Interviewer: The target is an isochorismatase from Actinomycetes, possibly just one domain of it, and the binder is a nanobody. Here are both chains.
Target sequence: MALTVQQIRKDVADVLGEDPADIPDDENLADYGLDSMRLMSLVERWRRDHGADISFVDLAERPAIEAWTPLLGAQE
Starting nanobody sequence: QVQLVESGGGLVQVGGSLRLSCVVSGSVSSNYVMGWYRQAPGKRREMVADITPSGFALYAGSVKGRFTISRDNAKKTSYLQMNNVKPEDTGVYYCRLDSSGEYWGQGTQVTVSS

A model of the two together, with the target as the first chain:
């Protein structure tokens, strides 16, 4: 089952301790508290729970929800 | 108990280079992320870069392509190579270690002069 963009936003907000409404899709998530530990946590979660075929390096290239959406195959 | 000691801060001219070091002492697990954060006067502390135990790095957009983080696991040391520095890079740079807990160094001042 592919991730939805809404689930991506929720998971990102969860690891950052933020409200999903406060995180713009087009902003660098490092400005909102993303670090490598939180990014690895997302990679592990998305691989485990959704079978995502992605790596830390793929997501770190441009750490933004809008960049991640096509990489994760997300629908919305 | 874990201690982080930064060094290498100082005055650097616009366009110049500076290398920061952070040495970890004490007992930590083998799986820790090392990072660099900075804070300019009147601004919040912001992430600059961090690096996983395997050597994979994440960078803030404002420094990507200009700064390089690296680590030497045998020496328990992180390095931040700052190239082509700009006035907006001025601030106190803090080393952070993230493991089963969060640890911070005392900070080292970097001042970019024009």
């Amino acid at each position: 089952m592919a991730l939805t963009v809404q689930q991506i936003r929720k998971d990102v907000a969860d690891v950052l301790g933020e409200d999903p409404a406060d995180i713009p899709d087009d902003e660098n998530l490092a400005d909102y508290g993303l670090d490598s530990m939180r990014l690895m946590s997302l990679v592990e979660r998305w691989r485990r729970d959704h079978g995502a075929d992605i790596s830390f390096v793929d997501l770190a290239e441009r750490p933004a929800i809008e960049a991640w959406t096509p990489l994760l195959g997300a629908q919305e | 108990q874990v201690q982080l000691v930064e060094s290498g801060g100082g005055l650097v001219q616009v366009g110049g280079s500076l290398r920061l070091s952070c040495v970890v002492s004490g007992s930590v697990s083998s799986n820790y992320v090392m990072g660099w954060y900075r804070q300019a006067p009147g601004k919040r502390r912001e992430m600059v870069a961090d690096i996983t135990p395997s050597g994979f790095a994440l960078y803030a957009g404002s420094v990507k392509g200009r700064f390089t983080i690296s680590r030497d696991n045998a020496k328990k040391t992180s390095y931040l190579q700052m190239n082509n520095v700009k006035p907006e890079d001025t601030g106190v740079y803090y080393c952070r270690l993230d493991s089963s807990g969060e640890y911070w160094g005392q900070g080292t001042q970097v001042t970019v002069s024009s």
What does the nanobody face on the target?

Designer: Residues are numbered sequentially along each chain, not by an antibody scheme. The modelled site combines helix residues, among them the target's Ala30, Ser36, Met37, Phe56, Val57 and Ala60, with loop residues such as Asn28, Leu34, Asp35 and Pro63. So there are greasy patches, and also acids: Asp31, Asp35 and Glu61. In the starting model, the binder's Val33 (CDR1) lies against Met37. In CDR2, Asp50 hydrogen-bonds to Ser36, Thr52 and Phe56 touch the target's Phe56, and Leu58 sits among Leu34, Asp35, Ala60 and Pro63. Arg96 (CDR3) forms a salt bridge with Asp35, and the framework's Lys64 forms one with Glu61.

Interviewer: How firm is all this?

Designer: Every structure and every outcome here is computed, and no experiment has checked any of them.

Interviewer: Start with N31D+S100D, one mutation in CDR1 and one in CDR3.

Designer: The pair is predicted to bind better than the start, so both mutations are carried forward. The contacts don't explain why: neither position holds a steady target contact before or after. Elsewhere, Asp50 no longer packs against the target's Asp35, and Arg96 no longer sits near the like-charged Arg38. The two mutations arrive together, so neither can claim the gain.

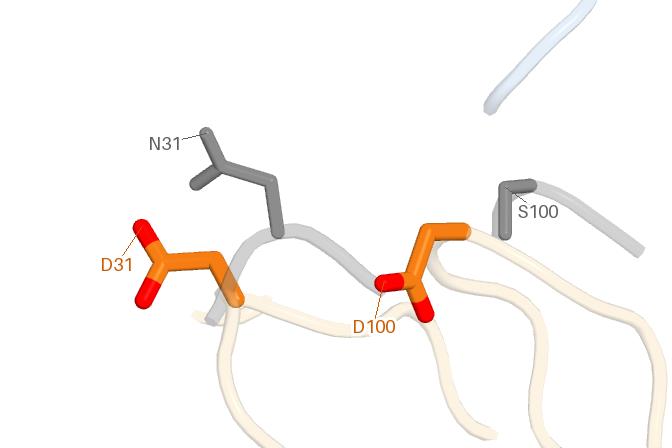
N31D and S100D in close-up, with the old side chains gray and the new ones orange; no target residue is close enough to be drawn. The close-ups each come from a single predicted structure, whose polar contacts are dashed; a bond that most other predictions lack is treated as absent in the text.

Interviewer: The next variant is D50G+L58A+Y59T+R96G, spanning CDR2 and CDR3.

Designer: The predicted effect is strongly negative, and the model no longer settles on a pose it trusts. Before the change, Asp50 bonds to Ser36, Leu58 fills a greasy spot, Tyr59 makes a backbone hydrogen bond to Asn28, and Arg96 pairs with Asp35. The likely reason is that small side chains can't replace that much charge and bulk, though the variant doesn't show which loss matters most.

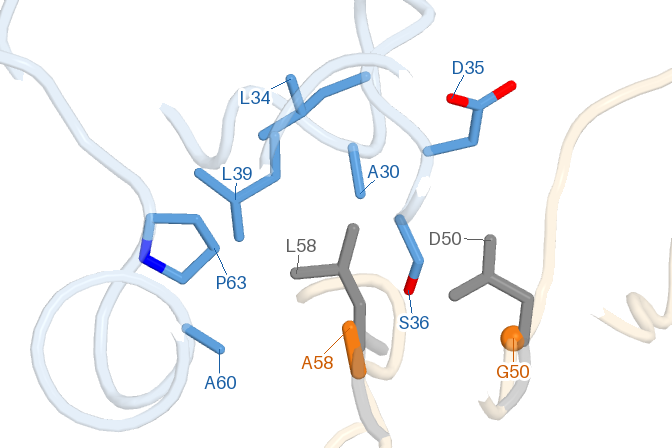
L58A and D50G, laid onto the earlier design's pose, near the target's Ala30, Leu34, Asp35, Ser36, Leu39, Ala60 and Pro63.

Interviewer: What about L58I+Y59H, two neighbours in CDR2?

Designer: This is predicted to be badly damaging, again without a reliable pose. Leu58 normally packs against Leu34, Asp35, Ala60 and Pro63. Isoleucine is just as greasy but differently branched, so shape may matter here; equally, the trouble may come from swapping Tyr59 for the more polar histidine. The pair can't separate the two.

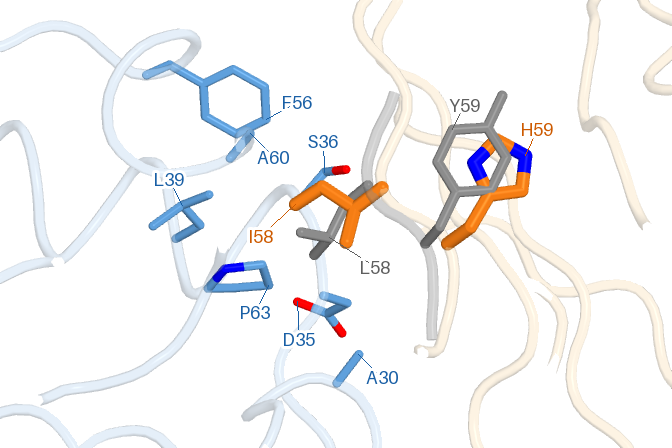
L58I and Y59H beside the target's Ala30, Asp35, Ser36, Leu39, Phe56, Ala60 and Pro63.

Interviewer: Now a mutation at position 59 alone: Y59S.

Designer: It is predicted to bind worse than the best design so far, which stays as it is. The hydrogen bond to Asn28 survives, as it comes from the binder's backbone rather than the side chain. What disappears is a large aromatic ring. That loss probably matters, but the listed contacts don't show what the ring does.

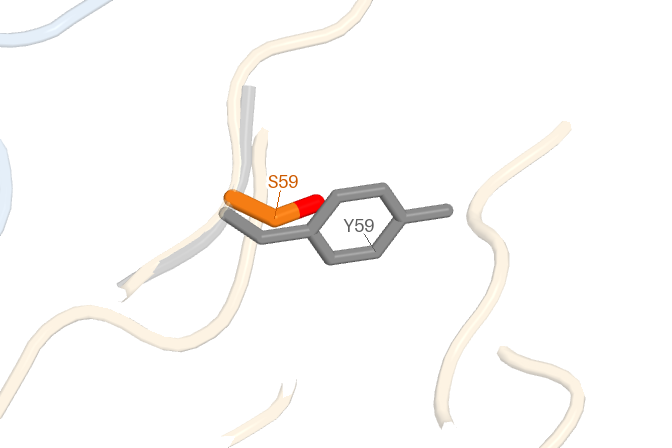
Y59S in close-up; no target residue is close enough to be drawn.

Interviewer: And Y59Q, which puts a longer polar side chain there?

Designer: Also worse, by prediction. The backbone bond to Asn28 is again intact, so it can't account for the drop. Glutamine has more length than serine but is no more aromatic, which fits the idea that the ring is worth keeping.

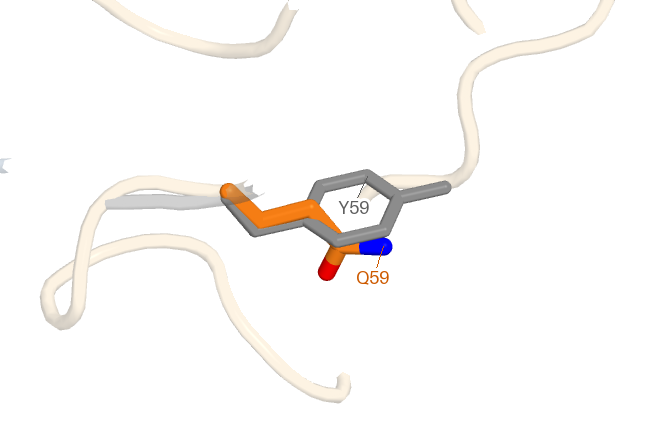
Y59Q in close-up; no target residue is close enough to be drawn.

Interviewer: Moving to CDR1, the variant is V33D.

Designer: The predicted effect is heavily negative, even though the contact list looks richer. Asp33 gains hydrogen bonds to Ser36 and to the backbone of Met37, and the binder's Met47 now packs on Ala30. But Val33's greasy contact with Met37 is gone. A likely reason is the cost of placing a charge where a nonpolar side chain sat.

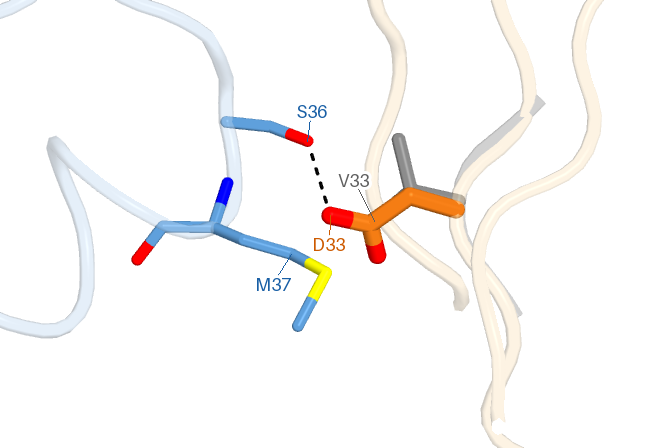
V33D beside the target's Ser36 and Met37.

Interviewer: T52P, in CDR2?

Designer: This one is predicted to be tolerated, with practically no change, so the best design so far keeps its threonine. Thr52 packs on the target's Phe56; Pro52 does the same and also touches Ser36, while the binder's own Phe56 picks up Ala60. These extra contacts bring no predicted benefit, perhaps because they are modest.

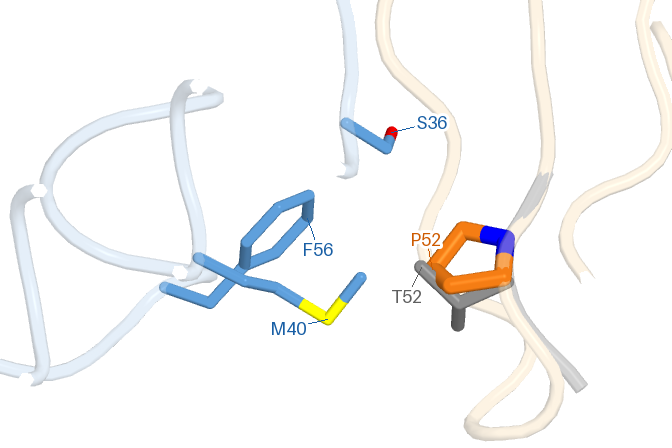
T52P beside the target's Ser36, Met40 and Phe56.

Interviewer: A larger CDR2 change follows: D50R+T52H+F56Y+L58R.

Designer: It is predicted to be severely damaging, and no dependable pose emerges. Arg50 reverses the charge of the residue that bonds to Ser36, and Arg58 brings a charge to a largely greasy spot. Either could plausibly hurt, but four mutations at once leave the blame shared.

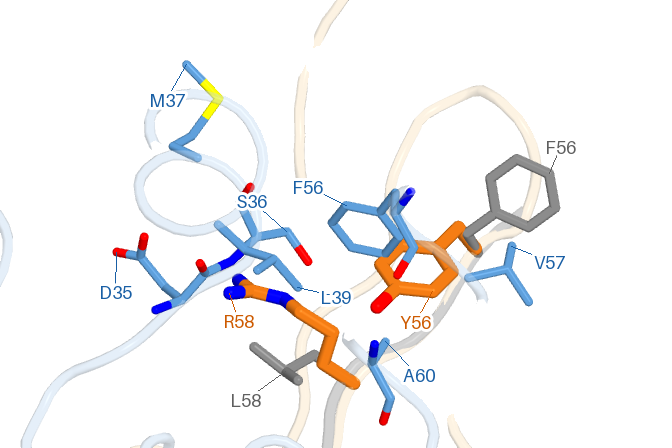
L58R and F56Y, laid onto the earlier design's pose, near the target's Asp35, Ser36, Met37, Leu39, Phe56, Val57 and Ala60.

Interviewer: Then a variant that keeps the charge at 50: D50E+F56S+L58M+Y59F.

Designer: Predicted to bind far worse, once more with no pose to rely on. Glutamate keeps the negative charge but is longer than aspartate, while F56S removes the ring that packs on the target's Phe56 and Val57. Losing that greasy surface is a reasonable suspect, not a proven one.

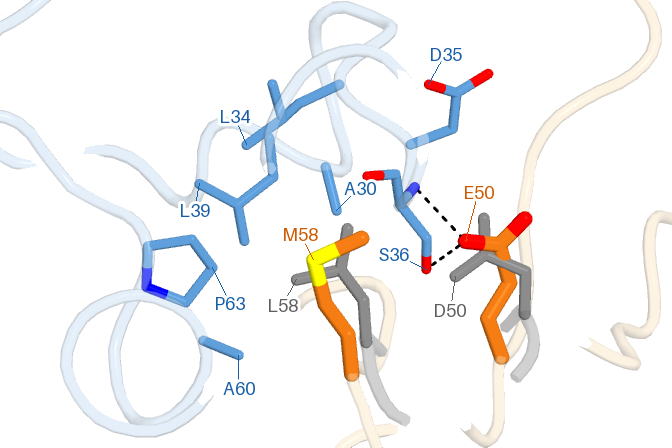
L58M and D50E beside the target's Ala30, Leu34, Asp35, Ser36, Leu39, Ala60 and Pro63.

Interviewer: V33L+D50R pairs CDR1 with CDR2.

Designer: The prediction is a large loss, and the binding pose becomes uncertain. Leu33 remains greasy, as the spot by Met37 seems to suit. Arg50 swaps an acid for a base where Asp50 bonds to Ser36, so charge reversal is the likelier problem, though the pair doesn't isolate it.

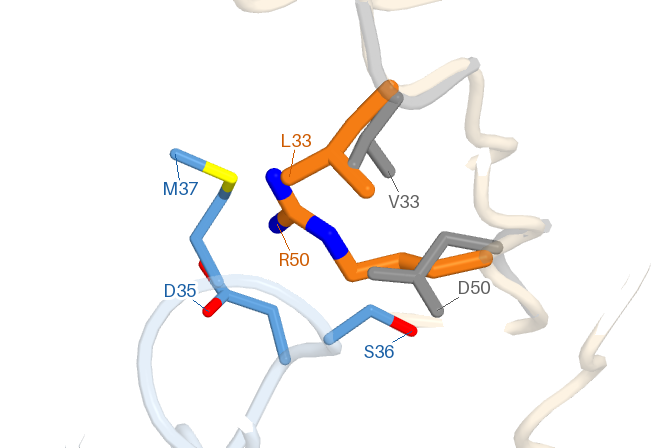
V33L and D50R, laid onto the earlier design's pose, near the target's Asp35, Ser36 and Met37.

Interviewer: Next comes V33I+D50E+Y59W+D98E, across all three CDRs.

Designer: Far worse again in the predictions, with the pose unresolved. Each replacement resembles the original: greasy for greasy, acid for acid, aromatic for aromatic. Yet all four are larger, so the site may lack room for them together. Which one does the harm stays open.

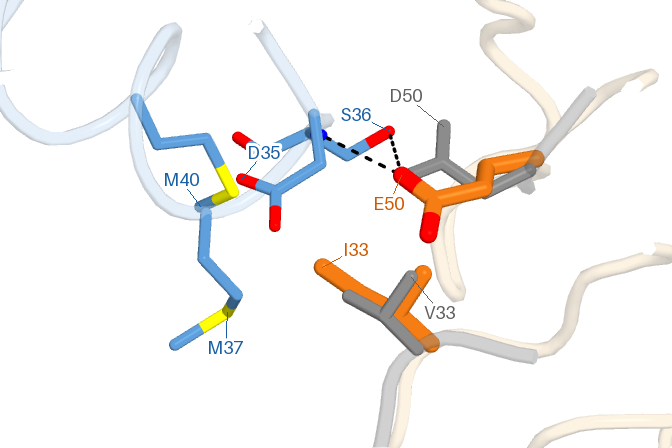
D50E and V33I beside the target's Asp35, Ser36, Met37 and Met40.

Interviewer: Back to position 52 on its own, with T52I.

Designer: This mutation is predicted to be advantageous, and it joins N31D and S100D in the best design so far. Thr52 touches only the target's Phe56; Ile52 packs on both Phe56 and Met40. A larger, fully nonpolar side chain plausibly suits those two greasy neighbours, and here the mutation stands alone, so the gain is its own.

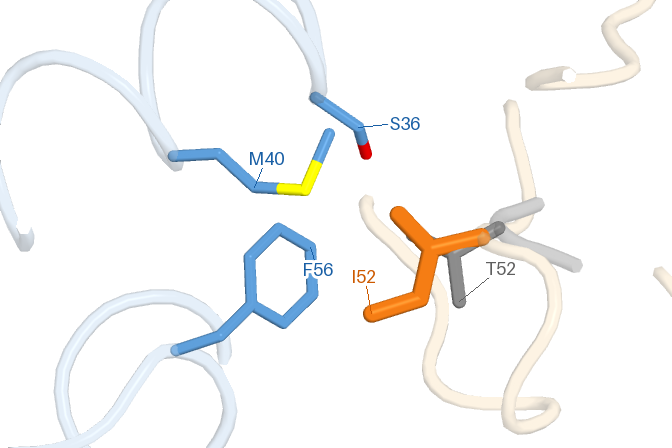
T52I beside the target's Ser36, Met40 and Phe56.

Interviewer: With Ile52 in place, the variant is D50S+F56Q.

Designer: The predicted effect is strongly negative, although the contacts largely persist. Ser50 still hydrogen-bonds to Ser36 and packs on Asp35 and Ser36, Gln56 still lies against the target's Phe56 and Val57, and Met47 adds Ala30. The contacts alone don't explain the drop. The variant does lose a negative charge and an aromatic ring, and either may count.

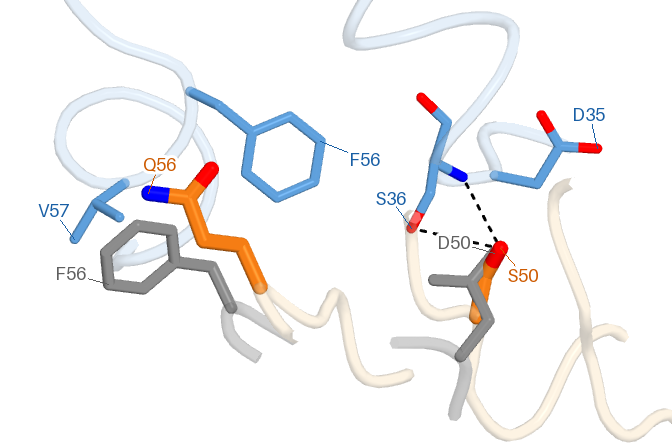
D50S and F56Q beside the target's Asp35, Ser36, Phe56 and Val57.

Interviewer: I52Y puts an aromatic at position 52.

Designer: It is predicted to bind far worse, and the model loses confidence in the pose. Ile52 packs on Met40 and Phe56. Tyrosine is much bulkier and carries a polar hydroxyl, so it probably fits poorly between them.

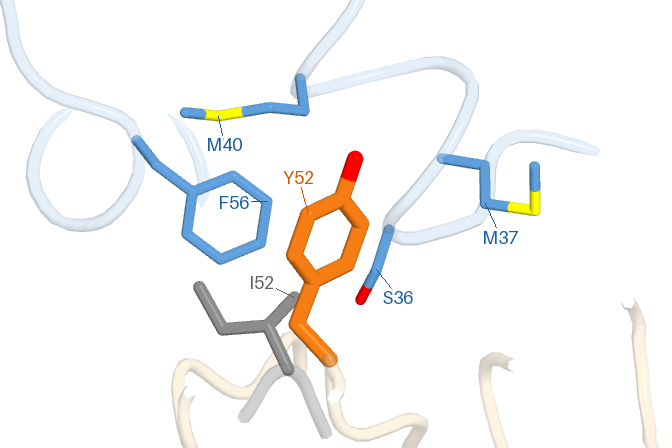
I52Y beside the target's Ser36, Met37, Met40 and Phe56.

Interviewer: L58I+D98Y joins CDR2 and CDR3.

Designer: Very damaging, according to the predictions. Ile58 leaves Leu34, Asp35, Ala60 and Pro63 and packs on Ser36, Leu39 and Phe56 instead. Tyr98 still reaches Met37 and removes an acid from beside the target's Asp35, but Asp50 now sits near that same acid, and Ile52 lets go of Met40. The displaced contacts of residue 58 may be costly, though D98Y shares the blame.

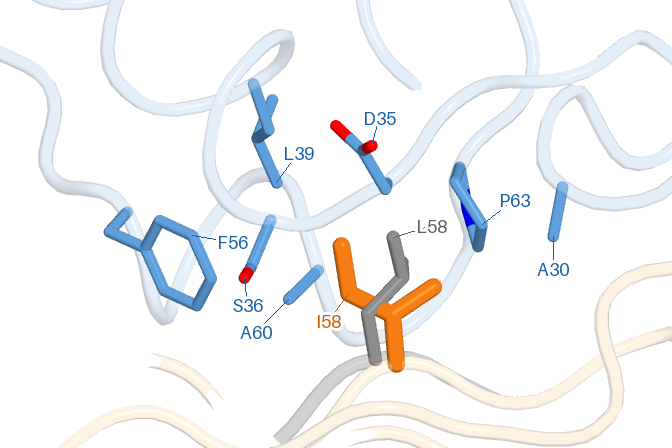
L58I beside the target's Ala30, Asp35, Ser36, Leu39, Phe56, Ala60 and Pro63.

Interviewer: Now V33I+S54E+S99T+E102D.

Designer: The set is predicted to bind better, and all four mutations enter the best design so far. Ile33 packs on Ser36 as well as Met37, where Val33 reaches only Met37, so extra greasy surface may help. The other three positions have no steady target contact before or after, and the credit can't be divided.

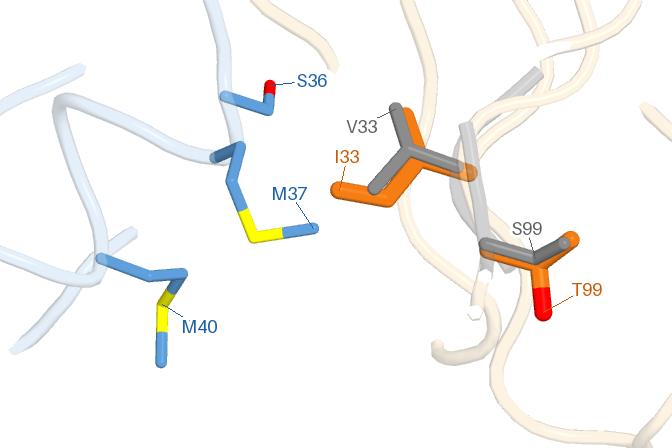
V33I and S99T beside the target's Ser36, Met37 and Met40.

Interviewer: F56Y, alone this time?

Designer: It is predicted to be neutral, so phenylalanine stays. Both side chains pack on the target's Phe56 and Val57. The shared aromatic ring likely does the work, with the added hydroxyl making little difference.

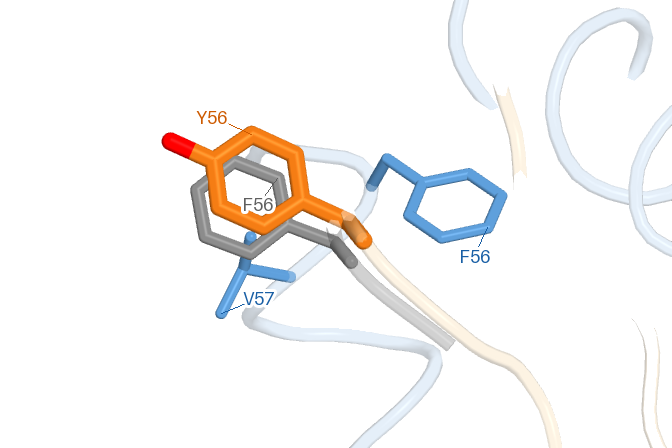
F56Y beside the target's Phe56 and Val57.

Interviewer: And F56L+Y59H?

Designer: Worse, the predictions say. Leu56 keeps its contacts with the target's Phe56 and Val57 but has no ring. His59 loses the backbone bond to Asn28 and only grazes Asn28 and Ala30, while Leu58 gains Ala30. Loss of aromatic character at either position could contribute.

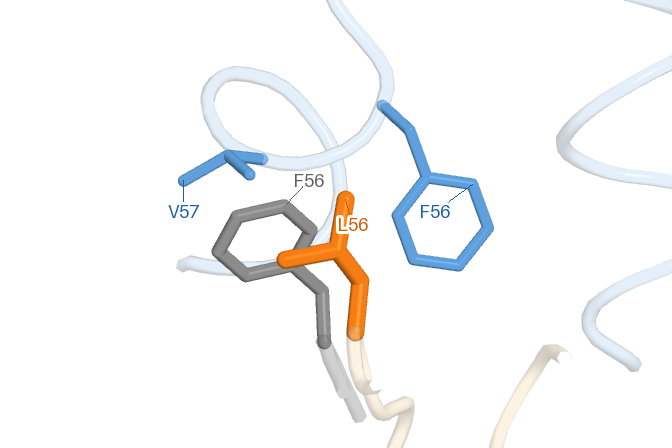
F56L beside the target's Phe56 and Val57.

Interviewer: So where does the design end up?

Designer: The best overall carries N31D, S100D, T52I, V33I, S54E, S99T and E102D, and is predicted to bind far better than the start, with a confidently modelled interface.
Final nanobody sequence: QVQLVESGGGLVQVGGSLRLSCVVSGSVSSDYIMGWYRQAPGKRREMVADIIPEGFALYAGSVKGRFTISRDNAKKTSYLQMNNVKPEDTGVYYCRLDTDGDYWGQGTQVTVSS

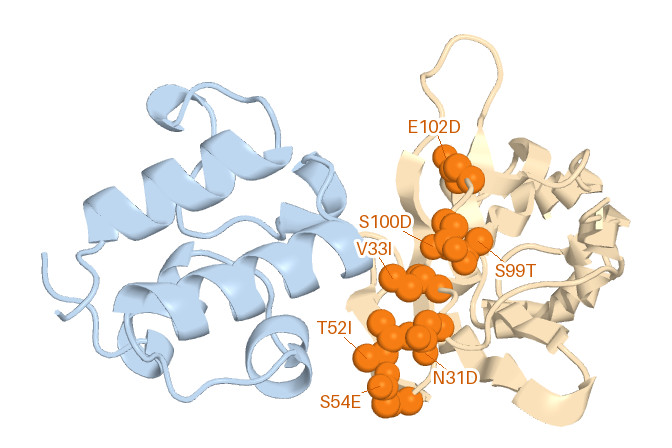
The whole final complex, with the target pale blue, the binder pale orange, and the side chains that differ from the start shown as orange spheres.

Interviewer: What, then, does this target want from a binder?

Designer: The predictions favor greasy side chains at 33 and 52. Isoleucine at 33 comes with a winning set, while aspartate there does great harm. At 52, isoleucine beats threonine, proline merely matches threonine, and tyrosine in place of isoleucine fails. At 56, they favor an aromatic: phenylalanine and tyrosine look equivalent, and every variant with a non-aromatic there does worse, though always alongside other mutations.

Keep Tyr59, since serine and glutamine each lower the prediction on their own, even with the backbone bond to Asn28 intact. Keep Leu58 and Asp50 too. Every variant that replaces either one fares far worse, but always in combination, so the case is strong rather than settled. Asp50's bonds to Ser36 seem to outweigh its closeness to the target's Asp35.

Basic residues suit the target's acids: Arg96 pairs with Asp35, and Lys64 bonds to the backbone of Glu61. Asp98 lies near Asp35, an apparent mismatch, yet both variants that change it do far worse in company, so its role is unresolved. Above all, the predictions advise against charge in the greasy spots and against changing several contact residues at once. Some gains also come with mutations that touch nothing on the target, and the contacts leave those unexplained.